# Fitting a nanobody to an anti-sigma factor antagonist

Let's begin with the surface our binder covers: a mostly helical patch where serines and exposed hydrophobic side chains lie beside a pair of arginines. It belongs to an anti-sigma factor antagonist from Streptomycetaceae.

Here is that target: MFSVEVRQEERGTVLVLRGELDFDSAVQLDEAGHRGPGAAASGPVVVDLAALTFCDSSGISALLRLYRDLSAQGRALRLAAVPPTVRRLFTLTGLDQIFTVHADVHEALAAAPAGPDTAPGAGAPAPQNRKESA

And here is our starting nanobody: EVQLVESGGGVVQPGGSLRLSCAASGFVFITYDMSWVRQAPGKGPEWVSSIHPMGGSTFYADSVKGRFTISRDNSKNTLYLQMNSLRPEDTALYYCARELSGGSGEFDKSSQGTLVTVSS

Computed backbone of the complex, before any changes:
């Protein structure tokens, strides 16, 4: 049995997922993503995956749709407590470039507001100079 | 600027095959459900097939089930429709569209279309 619980927090909205996220249940996430954050709410939306027991490509597709819809509203999507099997799917498909992942909900809510330049990689010393850095 | 550009249409005999392509640019392709829609001469639009962002779930109109295969290559931002066992009834303008909401059947952008003619 799949469920989505919406919790409004001081720094954002949390969607708590439980059970199996697949093609049968993905519509429940879609619906919760549309109504759960609320028009007056601001701050990031955190998806808590700690109680997720299964996620296939249909489930990942639902997360991608949620990301798209929130981005159109100017809101960040953050994932928390991603199970190892789902994390592996992100790596194999390159989705770790899209999804911001945190160890838990507390960390996800405490993170700075999303910005286009928060990605790591800047300033790492190369053995030689980096020609493309300016 | 959102762009969807299709190719691969043409004239083919009954029983033949064609593969349509739809190249996407100007948006984050992997976050959208994508669809093929066709419009036969003198008729309204008919939904043909849809595919989830990750490509794992596909859906087909009964009229094409078993003959057509939708797919996508998210690394190339390209949607495909493999059309086998073509019939004269498949003659139509085919276009690709991105869905506004997952599974809703509402489209906010579509391509101009490529003509597929199946005639003996």
């Amino acid at each position: 049995m799949f469920s989505v619980e919406v919790r409004q927090e001081e720094r954002g909205t949390v969607l708590v997922l439980r059970g199996e996220l697949d093609f049968d249940s993905a519509v429940q996430l879609d619906e919760a993503g549309h109504r759960g954050p609320g028009a007056a709410a601001s701050g990031p939306v955190v998806v808590d995956l700690a109680a997720l027991t299964f996620c296939d490509s249909s489930g990942i597709s639902a997360l991608l749709r949620l990301y798209r819809d929130l981005s159109a509203q100017g809101r960040a999507l953050r994932l928390a407590a991603v199970p190892p099997t789902v994390r592996r799917l992100f790596t194999l498909t390159g989705l770790d470039q899209i999804f911001t992942v945190h160890a838990d909900v507390h960390e996800a809510l405490a993170a700075a507001p999303a910005g286009p330049d928060t990605a790591p990689g800047a300033g790492a010393p190369a053995p030689q100079n980096r020609k493309e850095s300016a | 600027e959102v762009q969807l550009v299709e190719s691969g249409g043409g004239v083919v005999q009954p029983g033949g095959s064609l593969r349509l392509s739809c190249a996407a640019s100007g948006f984050v392709f992997i976050t959208y459900d994508m669809s093929w829609v066709r419009q036969a001469p003198g008729k309204g639009p008919e939904w043909v097939s849809s595919i989830h962002p990750m490509g794992g779930s596909t859906f087909y109109a009964d009229s094409v089930k078993g003959r057509f295969t939708i797919s996508r290559d998210n690394s190339k931002n390209t949607l495909y429709l493999q059309m086998n066992s073509l019939r004269p009834e498949d003659t139509a303008l085919y276009y690709c569209a991105r869905e506004l909401s997952g599974g809703s059947g509402e489209f906010d952008k579509s391509s101009q279309g490529t003509l597929v003619t199946v005639s003996s």

Every structure and outcome we discuss is a computer prediction, and none has been measured. Numbering runs sequentially along each chain, without an antibody scheme. Each round changes the binder that leads at that point, which we call the reference.

## 1. P53V

The P53V variant is predicted to lose much of its affinity. The binder's P53, in CDR2, rests against target S61 and L64, and with valine no reliable complex emerges. Proline's ring may hold the loop in a shape that fits this helix.

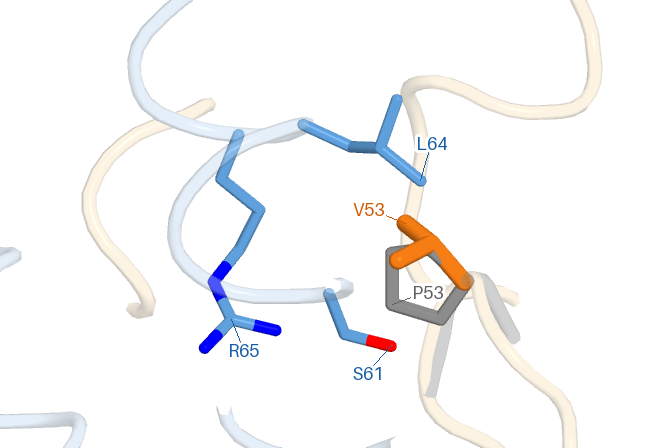
P53V laid onto the earlier pose, with the old side chain gray, the new one orange, and target S61, L64 and R65 blue. In every panel, a dashed line is a polar contact in that particular model; the text follows the consensus of the predictions, so the two can differ.

## 2. T31Y and G102S

Introduced together, T31Y and G102S are a major setback for predicted binding. In CDR1, T31 nestles against target L64, Y67 and R68, while G102 in CDR3 only grazes the target. The variant finds no convincing placement. Tyrosine may be too bulky here, though we cannot separate the changes.

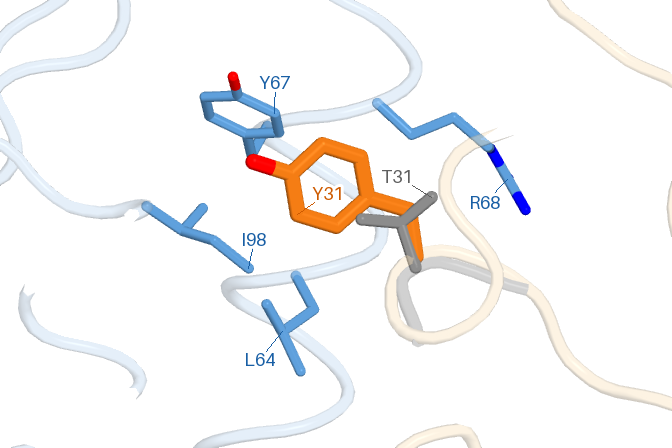
T31Y laid onto the earlier pose, near target L64, Y67 and R68.

## 3. D33Q and S101E

Our comment on D33Q with S101E: the pair seems to hurt computed binding badly. The binder's D33 forms a salt bridge with target R65, whereas S101 skims target H34 and R68. No dependable pose remains. Neutral glutamine cannot keep that charge pairing, a plausible cause, although S101E may contribute.

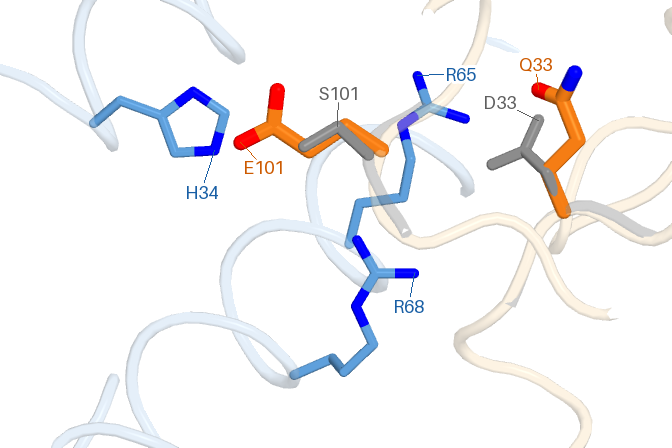
D33Q and S101E laid onto the earlier pose, with target H34, R65 and R68.

## 4. Y32W and G102P

In the prediction, the Y32W and G102P variant binds far more strongly than the reference, and so replaces it. Tryptophan lies against target R68, as tyrosine did, while proline presses on target R65, which glycine hardly reached. A broader ring against arginine and a stiffer CDR3 could both help.

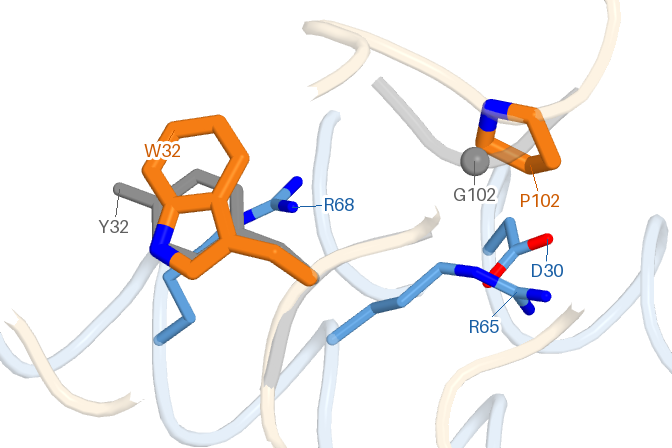
Y32W and G102P with target D30, R65 and R68.

## 5. G56A and S57D

Introduced into the reference, G56A and S57D produce a predicted gain in binding, and we keep both. Binder position 56 still just brushes the target's S57. Aspartate, like the serine it replaces, contacts target F23 and hydrogen-bonds to target S58. These unchanged contacts leave the gain unexplained.

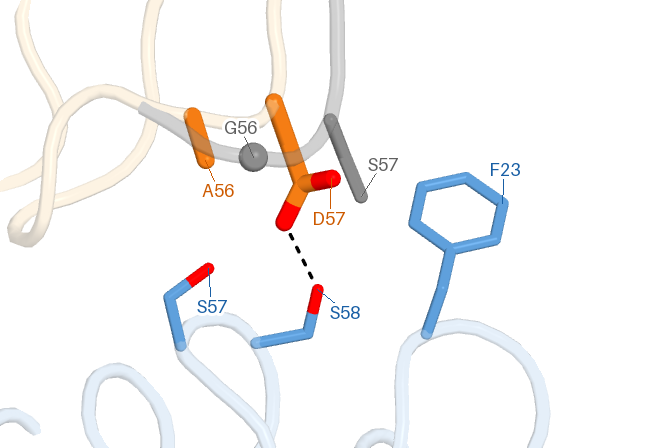
G56A and S57D with target F23, S57 and S58.

## 6. H52D

The expected effect of H52D is that binding gets stronger, so it joins the reference. Histidine leans on target F23, whereas aspartate sits against target S61 and hydrogen-bonds to it. The binder's A56 also settles onto target S57. A short hydrogen-bond acceptor probably suits this serine-rich spot.

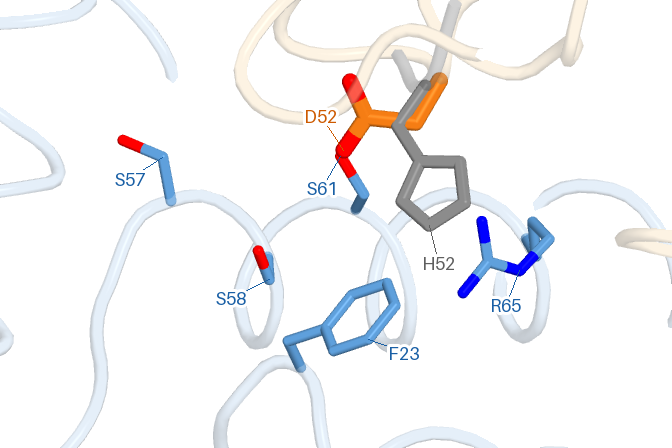
H52D among target F23, S57, S58, S61 and R65.

## 7. T31I

The T31I variant loses predicted affinity. Isoleucine keeps threonine's contacts with target Y67 and R68, but both it and the binder's I30 lose touch with target L64. A new salt bridge from binder D33 to target R68 apparently fails to compensate.

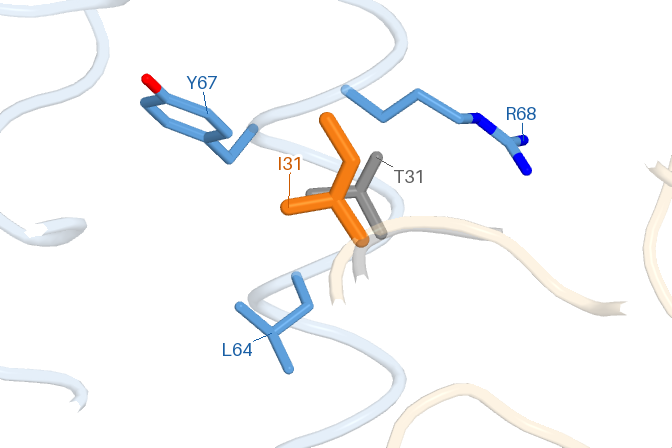
T31I beside target L64, Y67 and R68.

## 8. I30F and D57W

In this binder, I30F with D57W is a large setback for modelled binding. Phenylalanine keeps target L64 and adds I98, and tryptophan preserves the contacts with target F23 and S58. But the binder moves, and its D52, P53 and M54 lose packing against target S61, L64 and L95, respectively. The added bulk may unseat CDR2.

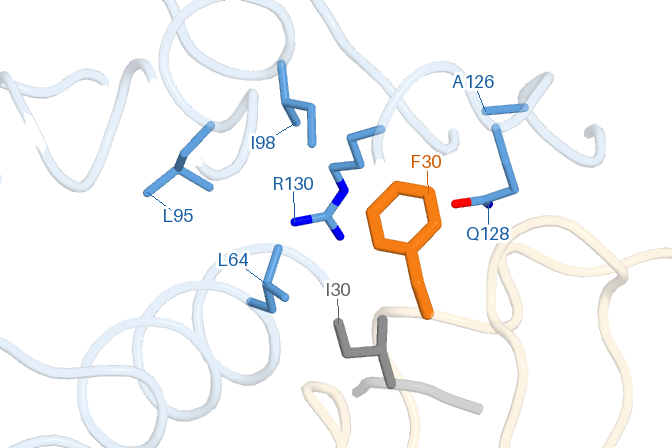
I30F with target residues including L64, L95 and I98.

## 9. I30W and F59W

Our note on I30W with F59W: this seems to hurt predicted binding. W30 extends beyond target L64 to Y67, I98 and P125, while W59 meets target F23 as phenylalanine does. The binder's M54, however, loses target L95, which may outweigh the added contacts.

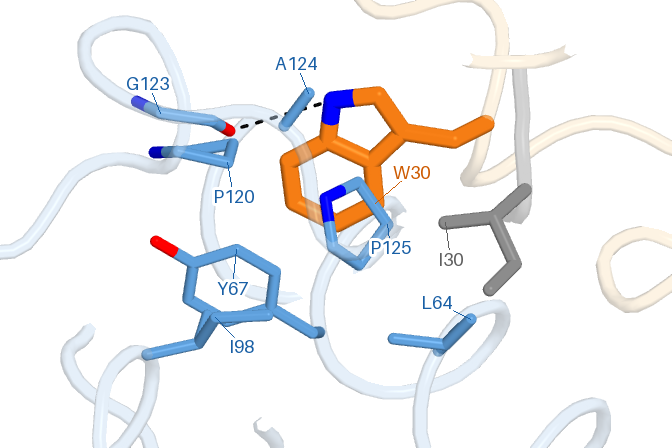
I30W with target residues including L64, Y67, I98 and P125.

## 10. I30Y and T31V

It seems from the model that the I30Y and T31V variant binds about as strongly as the reference, which stays. Tyrosine keeps target L64 and adds I98, A126 and P127. Valine holds target L64 and R68, drops Y67, and gains a backbone hydrogen bond to R68. Binder M54 trades target L95 for P127. Perhaps gains and losses cancel.

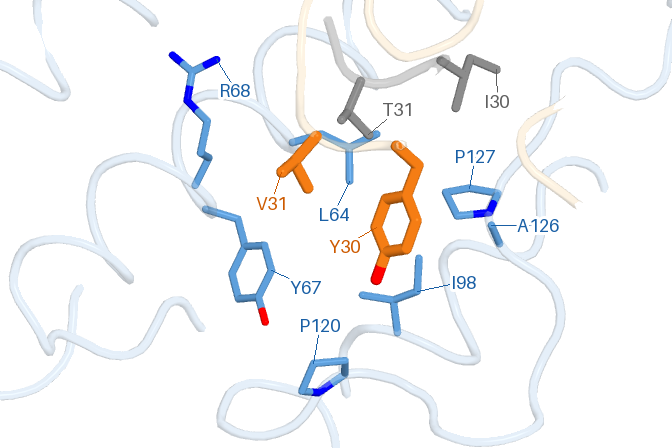
I30Y and T31V with target residues including L64, Y67, R68, I98 and P127.

## 11. I30E and W32S

Made in the reference, I30E and W32S produce a steep loss in computed binding. I30 covers target L64 and W32 lines target R68, and without them no credible complex forms. A charge beside leucine and the removal of an aromatic face could each be costly.

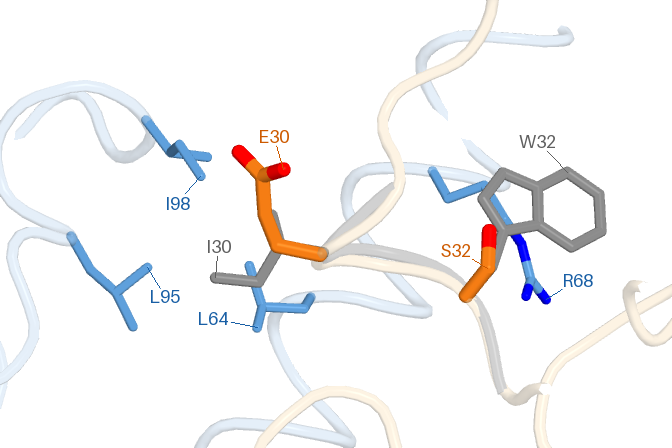
I30E and W32S laid onto the earlier pose, with target L64, R68, L95 and I98.

## 12. P53V

The predicted effect of P53V, now in the current reference, is that binding gets much weaker. Proline still meets target S61 and L64, and valine again leaves the pose uncertain. Even with new neighbours, the loop seems to depend on proline.

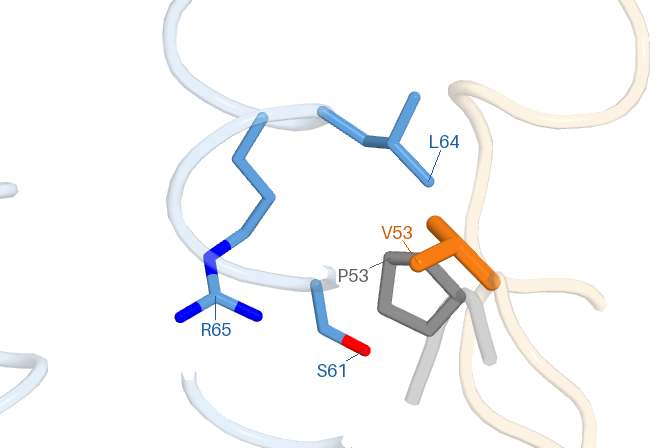
P53V near target S61, L64 and R65.

## 13. T31I and D33W

The variant carrying T31I and D33W suffers a large drop in predicted affinity. It has no trustworthy pose. We know that T31I alone disturbs contact with target L64, and D33W probably adds to the damage by putting a bulky ring in place of the charge facing target R65.

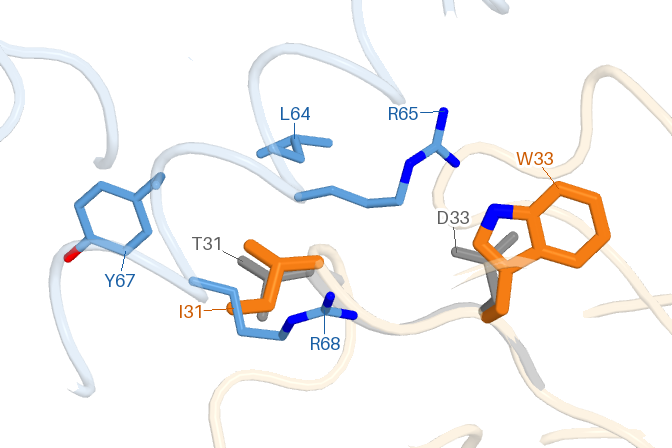
T31I and D33W laid onto the earlier pose, with target L64, R65, Y67 and R68.

## 14. T31D

Introduced alone, T31D is a severe setback for predicted binding. The model cannot place this variant with any assurance. You might expect target R68 to welcome an acid, but threonine also lies against target L64 and Y67, where burying a charge is probably expensive.

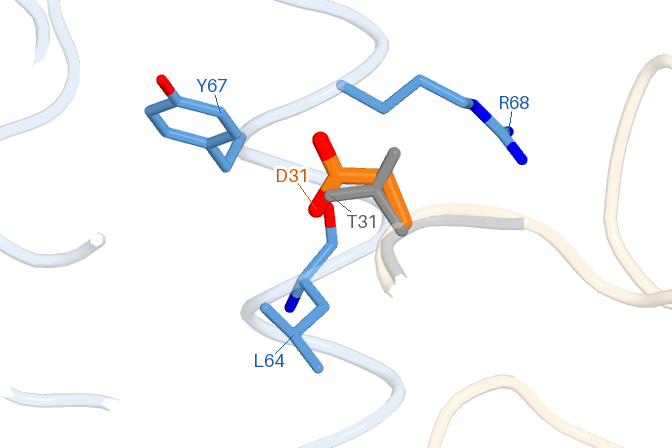
T31D laid onto the earlier pose, beside target L64, Y67 and R68.

## 15. P102A

Our comment on P102A: it seems not to matter for modelled binding, and proline stays. Although the binder shifts, alanine takes over the contact with target R65. Proline's ring therefore looks dispensable here.

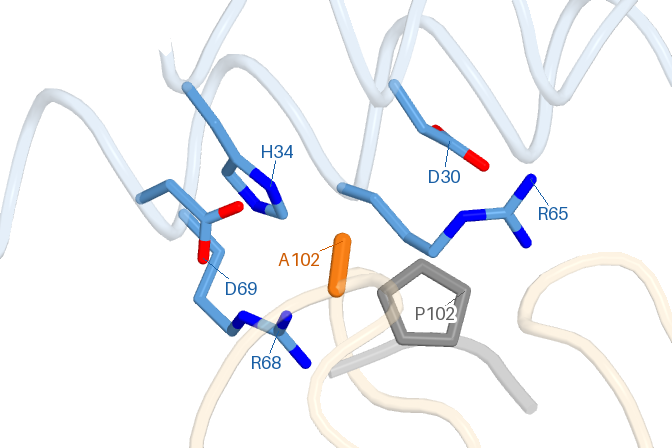
P102A, with the old binder laid onto the new pose, near target D30, H34, R65, R68 and D69.

## 16. A56L and D57S

The A56L and D57S variant is predicted to bind less strongly than the reference. Leucine contacts target S57 as alanine does, but the restored serine scarcely reaches target F23 and S58, and the hydrogen bond is gone. Serine made that bond earlier, so its altered surroundings, including the larger leucine, may share the blame.

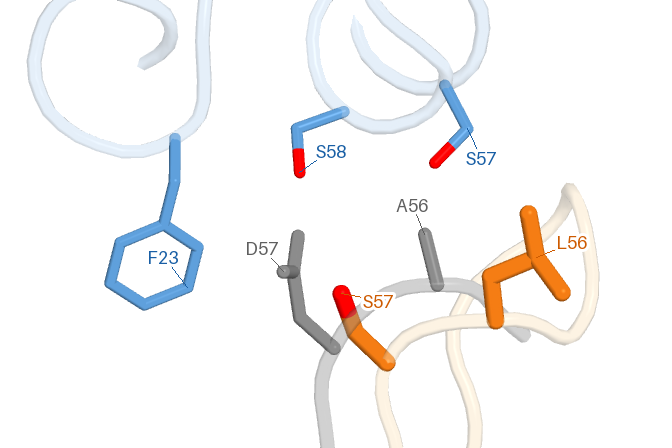
A56L and D57S with target F23, S57 and S58.

## 17. P102Q

Introduced into the reference, P102Q produces no net change in computed binding, so we do not adopt it. Glutamine rests against target R65, like proline and alanine, suggesting that quite different side chains can supply this contact.

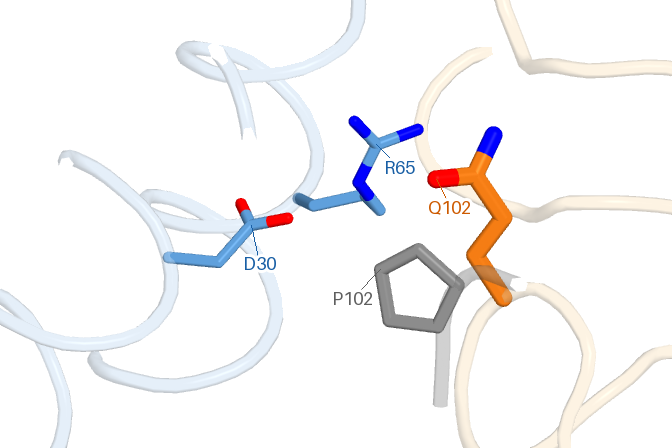
P102Q beside target D30 and R65.

## 18. L100W

With L100W, binding is expected to get neither stronger nor weaker, and the reference stands. Leucine, in CDR3, makes only glancing contact with target R68, while the variant forms a backbone hydrogen bond to it. The contacts do not explain why this brings no gain.

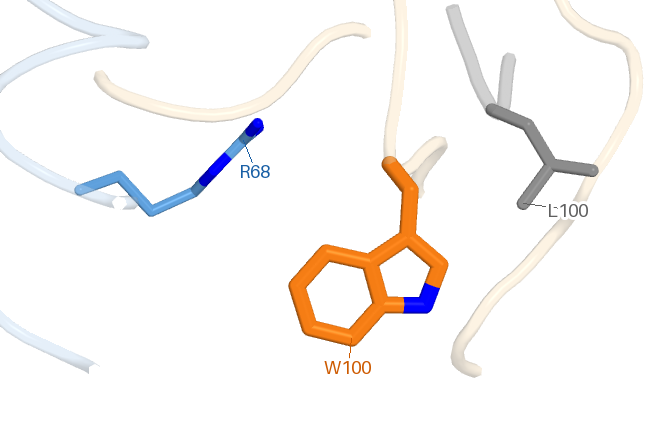
L100W beside target R68.

## What this target wants

The best design overall carries Y32W, H52D, G56A, S57D and G102P, and is predicted to bind far better than the start.

Here is its sequence: EVQLVESGGGVVQPGGSLRLSCAASGFVFITWDMSWVRQAPGKGPEWVSSIDPMGADTFYADSVKGRFTISRDNSKNTLYLQMNSLRPEDTALYYCARELSPGSGEFDKSSQGTLVTVSS

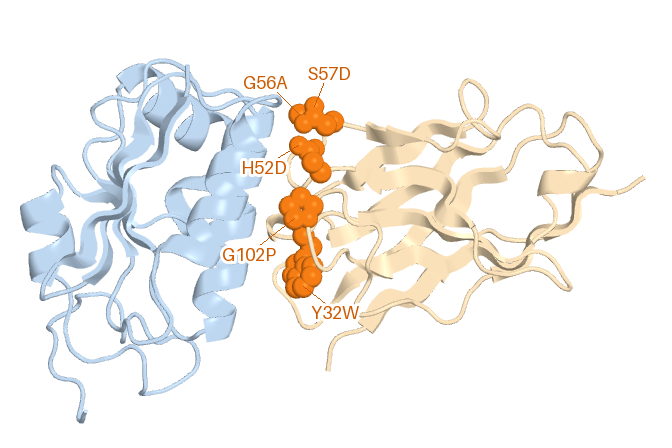
The final complex, with the target pale blue, the binder pale orange, and side chains that differ from the start as orange spheres.

In and around CDR1, the predictions favor a moderately sized hydrophobic I30 and a small, uncharged T31 against target L64. They pair the target's arginines with an aromatic W32 on R68 and an acidic D33 on R65.

In CDR2, they favor D52 hydrogen-bonding to target S61, proline at 53, and D57 beside a small A56, hydrogen-bonding to target S58. Binder F59 offers target F23 an aromatic partner. M54, never varied, reaches across target I60, L64, T93 and L95. In CDR3, positions 100 and 102 look more forgiving.

The predictions argue against replacing P53, putting an acid or extra bulk at 31, and, judging from paired changes, giving up the ring at 32 or the charge at 33. Large aromatics at 30 add contacts, yet every variant carrying one loses M54's hold on target L95, and none improves predicted binding.